How can a small protein hold on to a surface that is partly greasy and partly charged? The site here, on MORN repeat-containing protein 5 from Thalassiosirophycidae, sets the backbone of an exposed strand beside leucine, tyrosine, tryptophan and several arginines. All structures and binding effects described here, however plausible, are predicted rather than measured.

The target sequence, possibly a single domain, is: MDSSKNNQRPTEEQRPRSLSVENSNYTIAGIKGKYTGEINQEGKPHGSGSFVREHGGITYVGEWRDGGRVREGAYYNGGRLLGNVVWE

The starting design, an 80-residue minibinder, is: QNYPEVKNITISSSKNSLTVTIEDKKGKTTTFIFPKQSPKKNGPNFKKDPDKKDVILILKDALSEHFSKEVVQRVISLLQ

Predicted complex (target, then binder):
Amino acid sequence: MDSSKNNQRPTEEQRPRSLSVENSNYTIAGIKGKYTGEINQEGKPHGSGSFVREHGGITYVGEWRDGGRVREGAYYNGGRLLGNVVWE
Amino acid sequence: QNYPEVKNITISSSKNSLTVTIEDKKGKTTTFIFPKQSPKKNGPNFKKDPDKKDVILILKDALSEHFSKEVVQRVISLLQ
């Protein structure tokens, strides 16, 4: 695999397209799971997205910035809302 | 490694939800709202609080990157 495979990343001046992934393996805050949603040019969660923990079935849905959770989100288990969080 | 100094931890329980708010010294807040379960209509089940293990997991998951272990444990202890 060529180390330059990322040469098509959008520039700062080219913003109309969002990058996204579906059901992809991620480790977020030390927890392994599957992420679906928007990512930045470095492949980190950035924008709207959801993360399903590998064990326990808990899903986080919310806003992301550079791999971290921001603004607001919600935790679910089996479609049942467990709680909301707002970061101010 | 510099965690914000916590000014207030507020825990409020109503019939519909449990709310946890952490306010740091700079006035920034992190607020959780955990809804309580409605009674099931097809059985003798009564109103059911959220699973405490899930509440604790969510609080640890969200707070540990932003707050010290002592603060996180203090929040969890207040929820007993």
């Amino acid at each position: 695999m060529d180390s330059s495979k990322n040469n098509q990343r959008p520039t700062e001046e080219q913003r109309p397209r969002s990058l996204s992934v579906e059901n992809s393996n991620y480790t977020i805050a030390g927890i392994k799971g599957k992420y679906t949603g928007e990512i930045n040019q470095e492949g980190k969660p950035h924008g709207s997205g959801s993360f399903v923990r590998e064990h326990g079935g808990i899903t986080y849905v919310g806003e992301w910035r550079d791999g971290g959770r921001v603004r607001e989100g919600a935790y679910y288990n089996g479609g049942r809302l467990l709680g909301n969080v707002v970061w101010e | 490694q510099n965690y914000p100094e916590v000014k207030n931890i507020t825990i409020s329980s109503s019939k519909n939800s449990l709310t946890v708010t952490i306010e740091d010294k700079k006035g920034k807040t992190t607020t959780f709202i955990f809804p309580k379960q409605s009674p099931k209509k097809n059985g003798p089940n009564f109103k059911k609080d959220p699973d405490k293990k899930d509440v604790i997991l969510i609080l640890k998951d969200a707070l540990s990157e932003h707050f010290s272990k002592e603060v996180v444990q203090r929040v969890i202890s207040l929820l007993q």

In the starting model, the binder's third strand pairs with the target strand from Asn84 to Glu88, while its first helix lies against target Arg53, Arg69, Tyr75 and Leu82. Substitutions are always in the binder, and each round is built on and compared with the best design so far.

What happens with Thr30 to Asp, Gln37 to Phe and Asp54 to Gly? Strand residue Thr30 rests on target Trp87, Gln37 in a loop grazes target Arg80, and helix residue Asp54 meets target Leu82.

Prediction: This is expected to hurt badly, and no reliable complex emerges. Aspartate may be repelled by target Glu88, and glycine may loosen the helix.

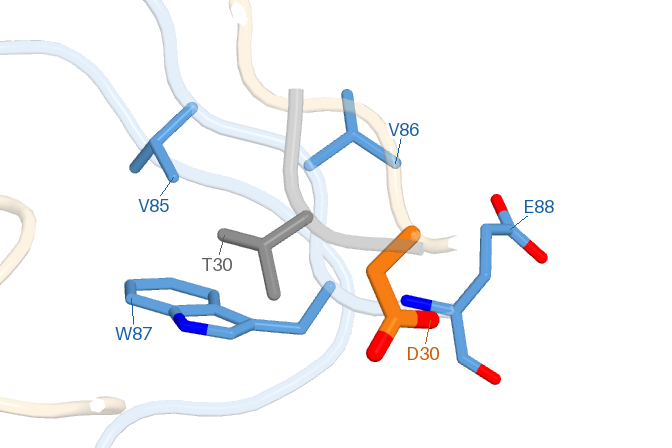
Thr30 to Asp, overlaid on the earlier pose near target Trp87 and Glu88, with the old side chain gray, the new one orange and target residues blue. Dashes in these pictures mark polar contacts in a single prediction; the description keeps to bonds found in a majority of the models.

How does the strand take Thr30 to Ser, Thr31 to Leu and Phe32 to Asn? Thr30 and Phe32 lie against target Trp87 and Val85, respectively, and Thr31 pairs its backbone with target Val86.

Prediction: Little difference is expected. The strand slips by one residue, so that Ser30, Asn32 and Phe34 now pair with target Glu88, Val86 and Asn84, while Leu31 covers target Val85 and Trp87. The new pairing seems to replace the old about evenly.

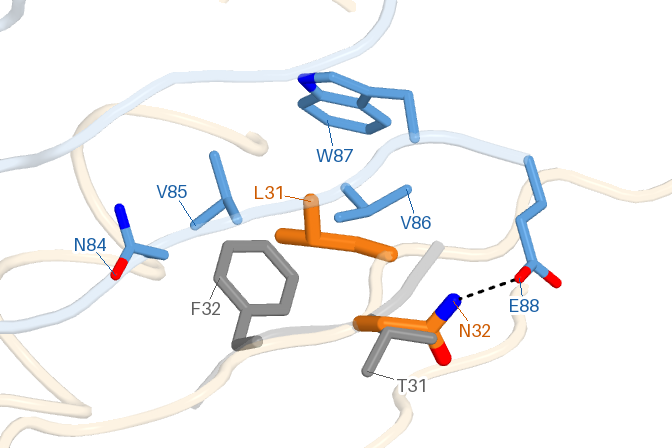
Thr31 to Leu and Phe32 to Asn along target Asn84 to Glu88.

What about Asp54 to Lys and Ala62 to Lys in the helix? Asp54 contacts target Leu82, and Ala62 only brushes target Arg69, Tyr75 and Trp87.

Prediction: The pair is expected to hurt severely, leaving no dependable pose. Repulsion between the lysines and the target's arginines is a plausible cause.

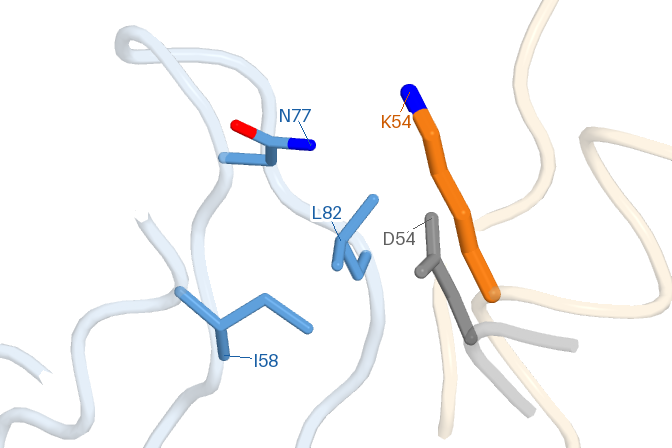
Asp54 to Lys, overlaid on the earlier pose by target Ile58, Asn77 and Leu82.

What comes of Lys28 to Asn, Gln37 to Tyr and Asp61 to Glu? Lys28 and Gln37 skim target Glu88 and Arg80. Asp61, in the helix, forms salt bridges with target Arg53 and Arg69 and a hydrogen bond with target Tyr75.

Prediction: These are expected neither to help nor to hurt. Tyr37 leans on target Arg80 and hydrogen-bonds to the backbone of target Leu81, but Glu61 keeps only the bridge to target Arg53. Gains and losses may cancel.

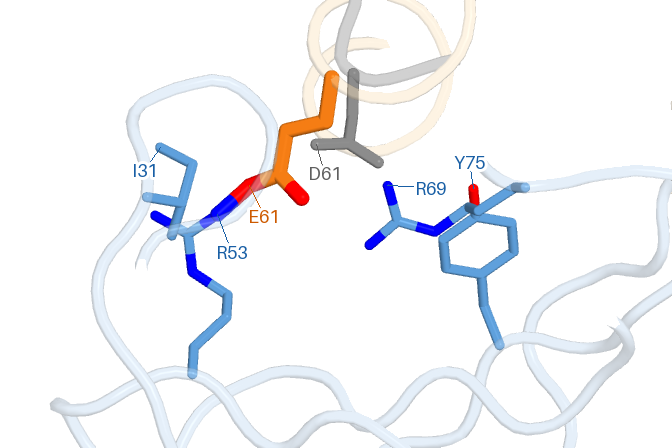
Asp61 to Glu among target Ile31, Arg53, Arg69 and Tyr75.

How do Ile33 to Val and Asp54 to Glu fare? Ile33 pairs its backbone with target Asn84, and Asp54 sits against target Leu82.

Prediction: They are expected to help, and this becomes the best design so far. Val33 preserves the pairing. Glu54 stays on target Leu82 while adding a hydrogen bond to target Asn77 and a salt bridge to target Arg80. Its longer reach probably contributes, outweighing the bonds Asp61 loses to target Arg69 and Tyr75, though neither substitution is tested alone.

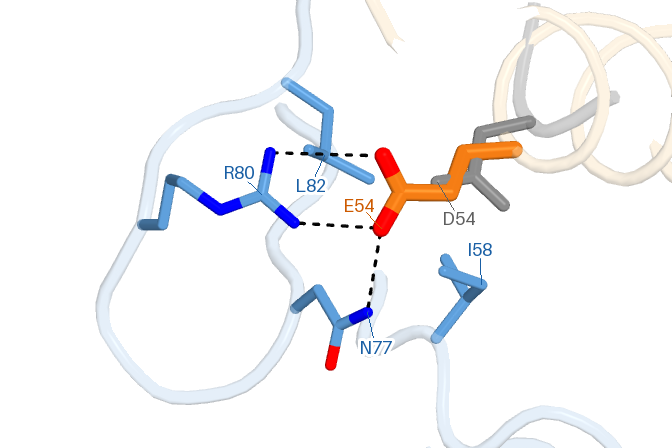
Asp54 to Glu beside target Asn77, Arg80 and Leu82.

What follows from Thr31 to Gly, Val33 to Phe and Ala62 to Ile? Thr31 and Val33 pair with target Val86 and Asn84, and Ala62 lightly touches target Tyr75 and Trp87.

Prediction: The set is expected to hurt greatly. Yet the pairing survives, Phe33 lies against target Asn84, and Ile62 reaches target Arg69 and Trp87. The contacts do not explain the drop; glycine may destabilize the strand, or isoleucine may crowd the helix face.

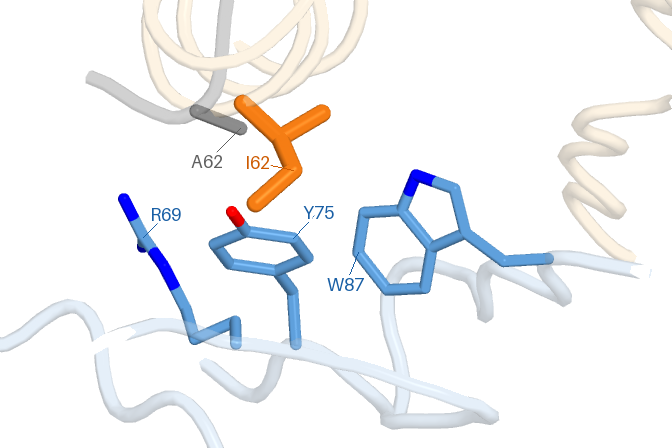
Ala62 to Ile near target Arg69, Tyr75 and Trp87.

What is the effect of Ile58 to Arg, Glu65 to Gln and His66 to Lys in the helix? The binder's Ile58 nestles among target Ile58, Tyr75 and Leu82. Glu65 touches target Ala29 and bridges to target Arg69, and His66 rests on target Trp87.

Prediction: No credible complex forms, so the changes are expected to hurt heavily. Putting a charge in a hydrophobic patch and removing an acid beside an arginine could both be costly.

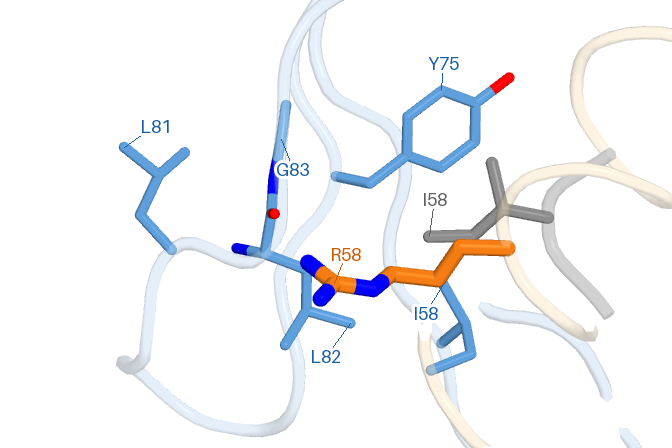
Binder Ile58 to Arg, overlaid on the earlier pose by target Ile58, Tyr75 and Leu82.

And Val33 to Pro, Phe34 to Leu and Ile58 to Leu? Val33 pairs with target Asn84, its neighbor Phe34 grazes target Leu82 and Gly83, and binder Ile58 occupies the patch at target Tyr75 and Leu82.

Prediction: This combination is expected to hurt badly, with no trustworthy pose. Proline lacks the amide hydrogen used in strand pairing, making it the likeliest cause, but the leucines cannot be cleared.

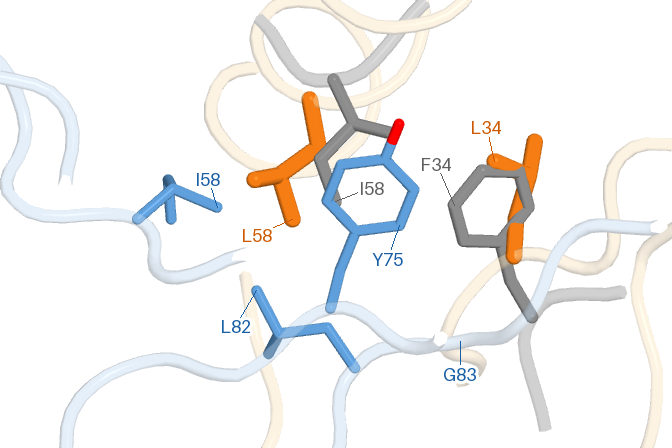
Binder Ile58 to Leu and Phe34 to Leu, overlaid on the earlier pose near target Tyr75, Leu82 and Gly83.

Where do Leu57 to Lys and Glu65 to Asp lead? Leu57, in the helix, contacts target Arg53 and Ile58. Glu65 binds both the side chain and the backbone of target Arg69.

Prediction: They are expected to hurt. Lys57 retains target Ile58 but leaves target Arg53, perhaps repelled. The shorter Asp65 keeps the salt bridge but loses the hydrogen bond to the backbone.

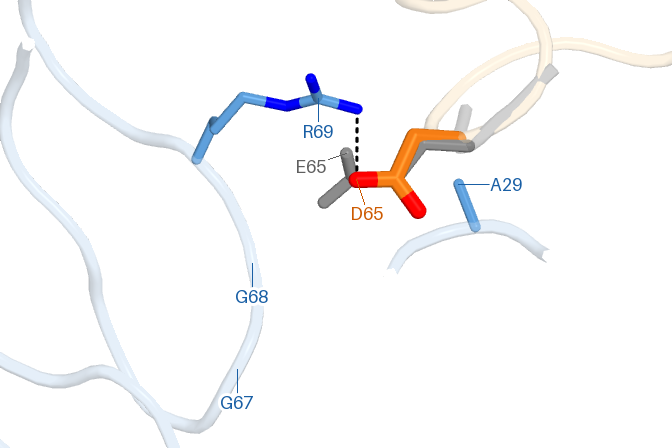
Glu65 to Asp next to target Ala29 and Arg69.

What do Pro4 to Leu, Val33 to Ile and Leu57 to Asp bring? Pro4, in a loop, has no lasting target contact, Val33 pairs with target Asn84, and Leu57 lies on target Arg53 and Ile58.

Prediction: No real change is expected. Ile33 pairs as valine does, and Asp57 merely brushes target Arg53, suggesting that the leucine's contacts are dispensable.

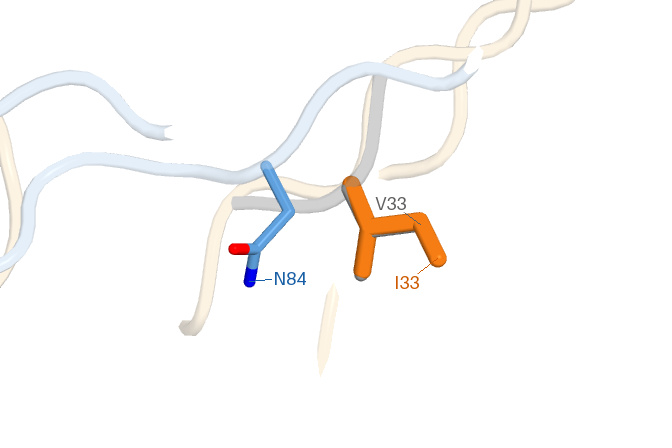
Val33 to Ile opposite target Asn84.

How does the strand respond to Thr30 to Val and Phe32 to Trp? Thr30 sits against target Trp87, and Phe32 against target Val85.

Prediction: These are expected to hurt sharply. Both new residues keep the same partners, so the contacts offer no explanation. Tryptophan may be too bulky here, but that is a guess.

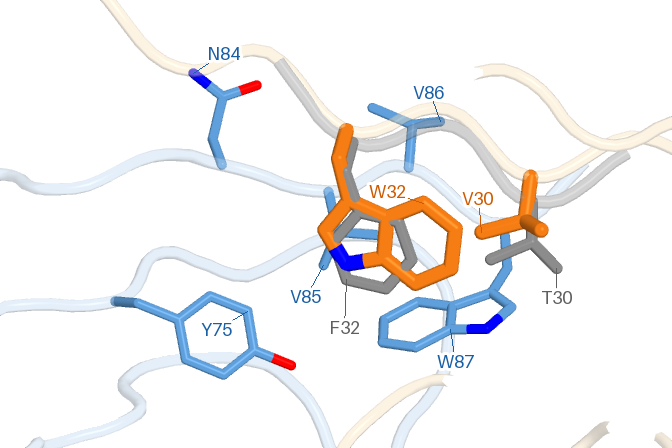
Phe32 to Trp and Thr30 to Val near target Tyr75, Val85 and Trp87.

What results from Asn45 to Gly, Ile58 to Val and His66 to Arg? Asn45 is in a loop without steady target contact. Binder Ile58 meets target Ile58, Tyr75 and Leu82, and His66 meets target Trp87.

Prediction: Together they are expected to help, giving a new best design so far. Val58 still covers target Tyr75 and Leu82. Arg66 lies on target Trp87 and hydrogen-bonds to the backbone of target Arg69, while Asp61 regains its bonds to target Arg69 and Tyr75. The smaller valine may let the helix settle better, although the credit cannot be divided.

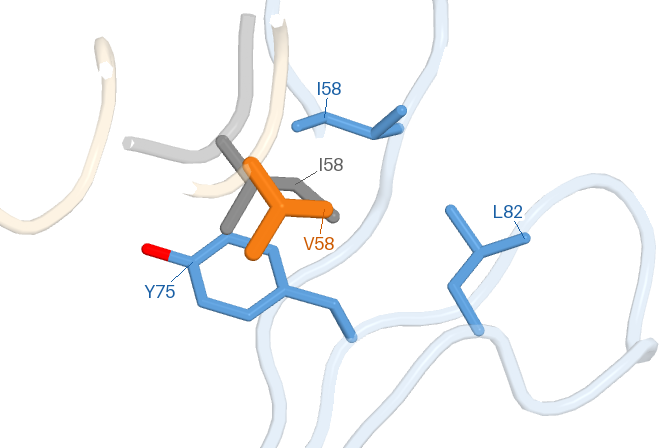
Binder Ile58 to Val beside target Ile58, Tyr75 and Leu82.

What about Leu18 to Ile, in the second strand, and Lys47 to Gly, in a loop? Neither original residue stays in touch with the target.

Prediction: The effect is expected to be neutral. The replacements also stay clear, and new contacts from Lys48 and Pro50 to target Arg80 and Leu82 apparently add little.

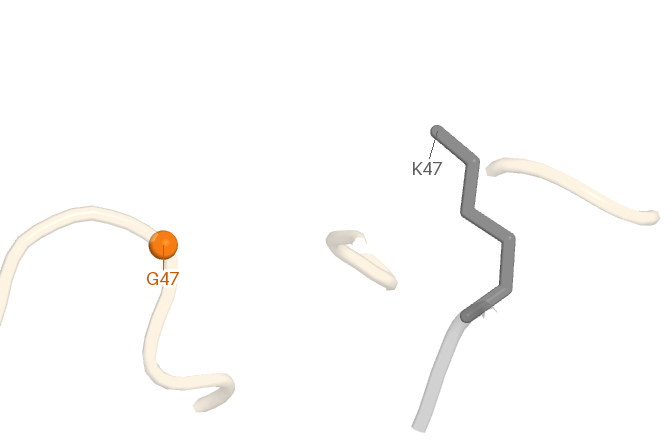
Lys47 to Gly, with the old binder overlaid on the new pose and no target residue close enough to draw.

How do the loop substitutions Pro39 to Gln and Lys48 to Pro turn out? Neither starting residue contacts the target consistently.

Prediction: They are expected to leave binding much as it is. Pro48 touches target Arg80 and hydrogen-bonds to it through its own backbone, but this peripheral contact seems to count for little.

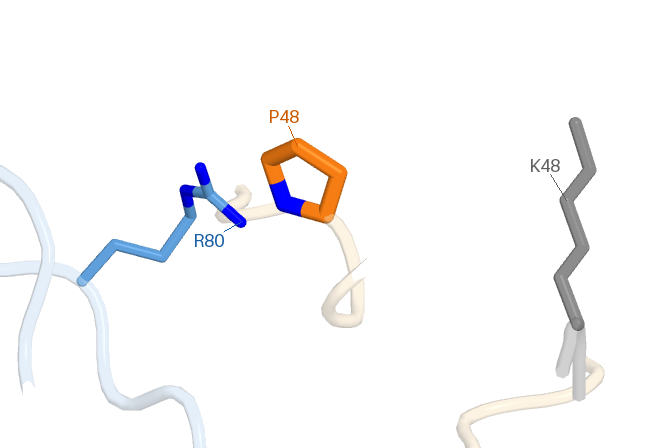
Lys48 to Pro near target Arg80, with the old binder overlaid on the new pose.

What happens with Glu54 to Leu, Leu57 to Ala and Ala62 to Asp? Glu54 engages target Asn77, Arg80 and Leu82, Leu57 touches target Ile58, and Ala62 now rests on target Tyr75 and Trp87.

Prediction: Overall, no difference is expected. Leu54 trades polar bonds for packing against target Ile58, Asn77 and Leu82. Asp62 bridges to target Arg53 and Arg69 and hydrogen-bonds to target Tyr75, while Asp61 lets go of target Arg69. The new bonds may offset the lost ones.

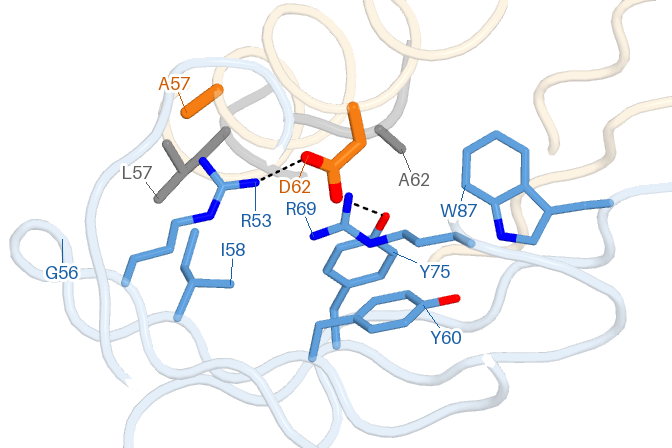
Ala62 to Asp and Leu57 to Ala near target Arg53, Ile58, Arg69 and Tyr75.

What comes of Thr29 to Arg and Ala62 to Gly? Thr29 hydrogen-bonds to target Glu88 through backbone and side chain, and Ala62 lies against target Tyr75 and Trp87.

Prediction: The pair is expected to hurt severely, and the binder finds no convincing position. Arginine may fail to reproduce threonine's short-range bonding despite its favorable charge, and glycine may weaken the helix.

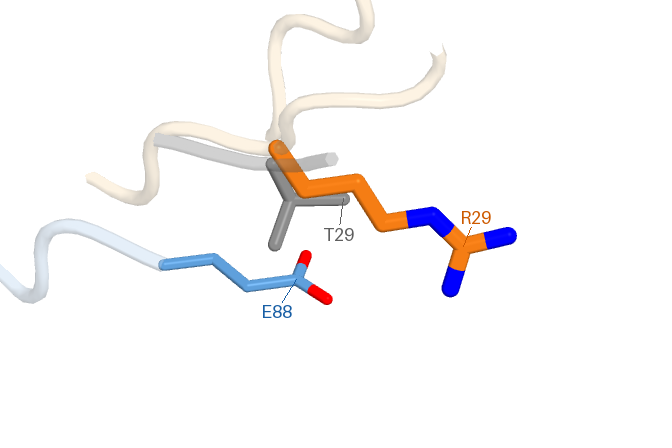
Thr29 to Arg, overlaid on the earlier pose by target Glu88.

How do Phe32 to Arg, Pro35 to Ile and Arg66 to Gln fare? Phe32 covers target Val85, Pro35 touches target Leu81, and Arg66 holds target Trp87 and the backbone of target Arg69.

Prediction: They are expected to hurt. The binder shifts, with Arg32 moving onto target Trp87 and Ile35 pairing with target Asn84. Gln66 loses touch with the target and Thr29 releases target Glu88, losses that probably outweigh the new contacts.

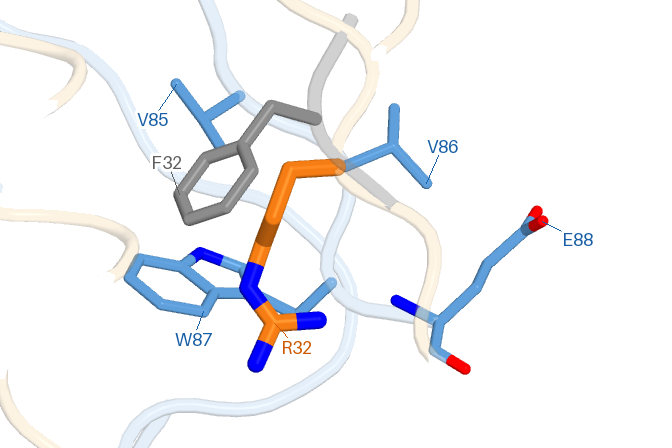
Phe32 to Arg near target Val85 and Trp87, with the old binder overlaid on the new pose.

The best design overall carries Ile33 to Val, Asn45 to Gly, Asp54 to Glu, Ile58 to Val and His66 to Arg. Its interface is modelled with confidence, and it is predicted to bind better than the start.

Its sequence is: QNYPEVKNITISSSKNSLTVTIEDKKGKTTTFVFPKQSPKKNGPGFKKDPDKKEVILVLKDALSERFSKEVVQRVISLLQ

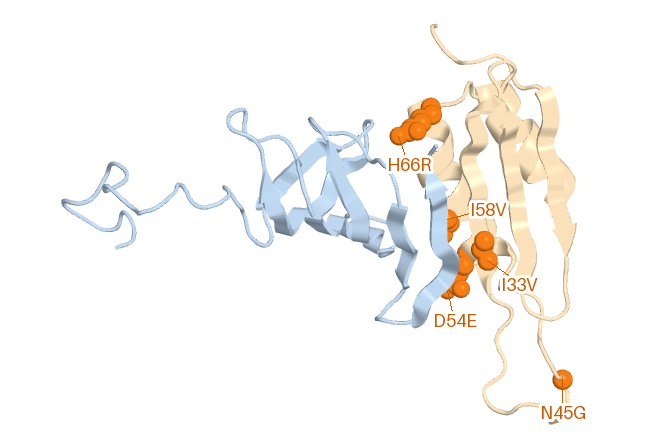
The final complex, with the target pale blue, the binder pale orange and side chains that differ from the start as orange spheres.

So what does this target want? The predictions favor an intact binder strand pairing with target Glu88, Val86 and Asn84, using threonine at 29 and 31 and valine or isoleucine at 33, with Phe32 against target Val85. On the helix, they favor compact Val58 against target Tyr75 and Leu82, and acids facing the arginines: Asp61 toward target Arg53 and Arg69, and Glu65 toward target Arg69. Position 54 suits a side chain with reach, such as glutamate toward target Arg80, or possibly leucine. Position 62 accepts alanine or aspartate, and arginine at 66 can lie on target Trp87.

The predictions disfavor proline or glycine in the pairing strand, tryptophan or arginine at 32, glycine on the helix face, and positive charge at 54, 57, 58 or 62. Since substitutions always come in groups, each of these warnings remains an inference.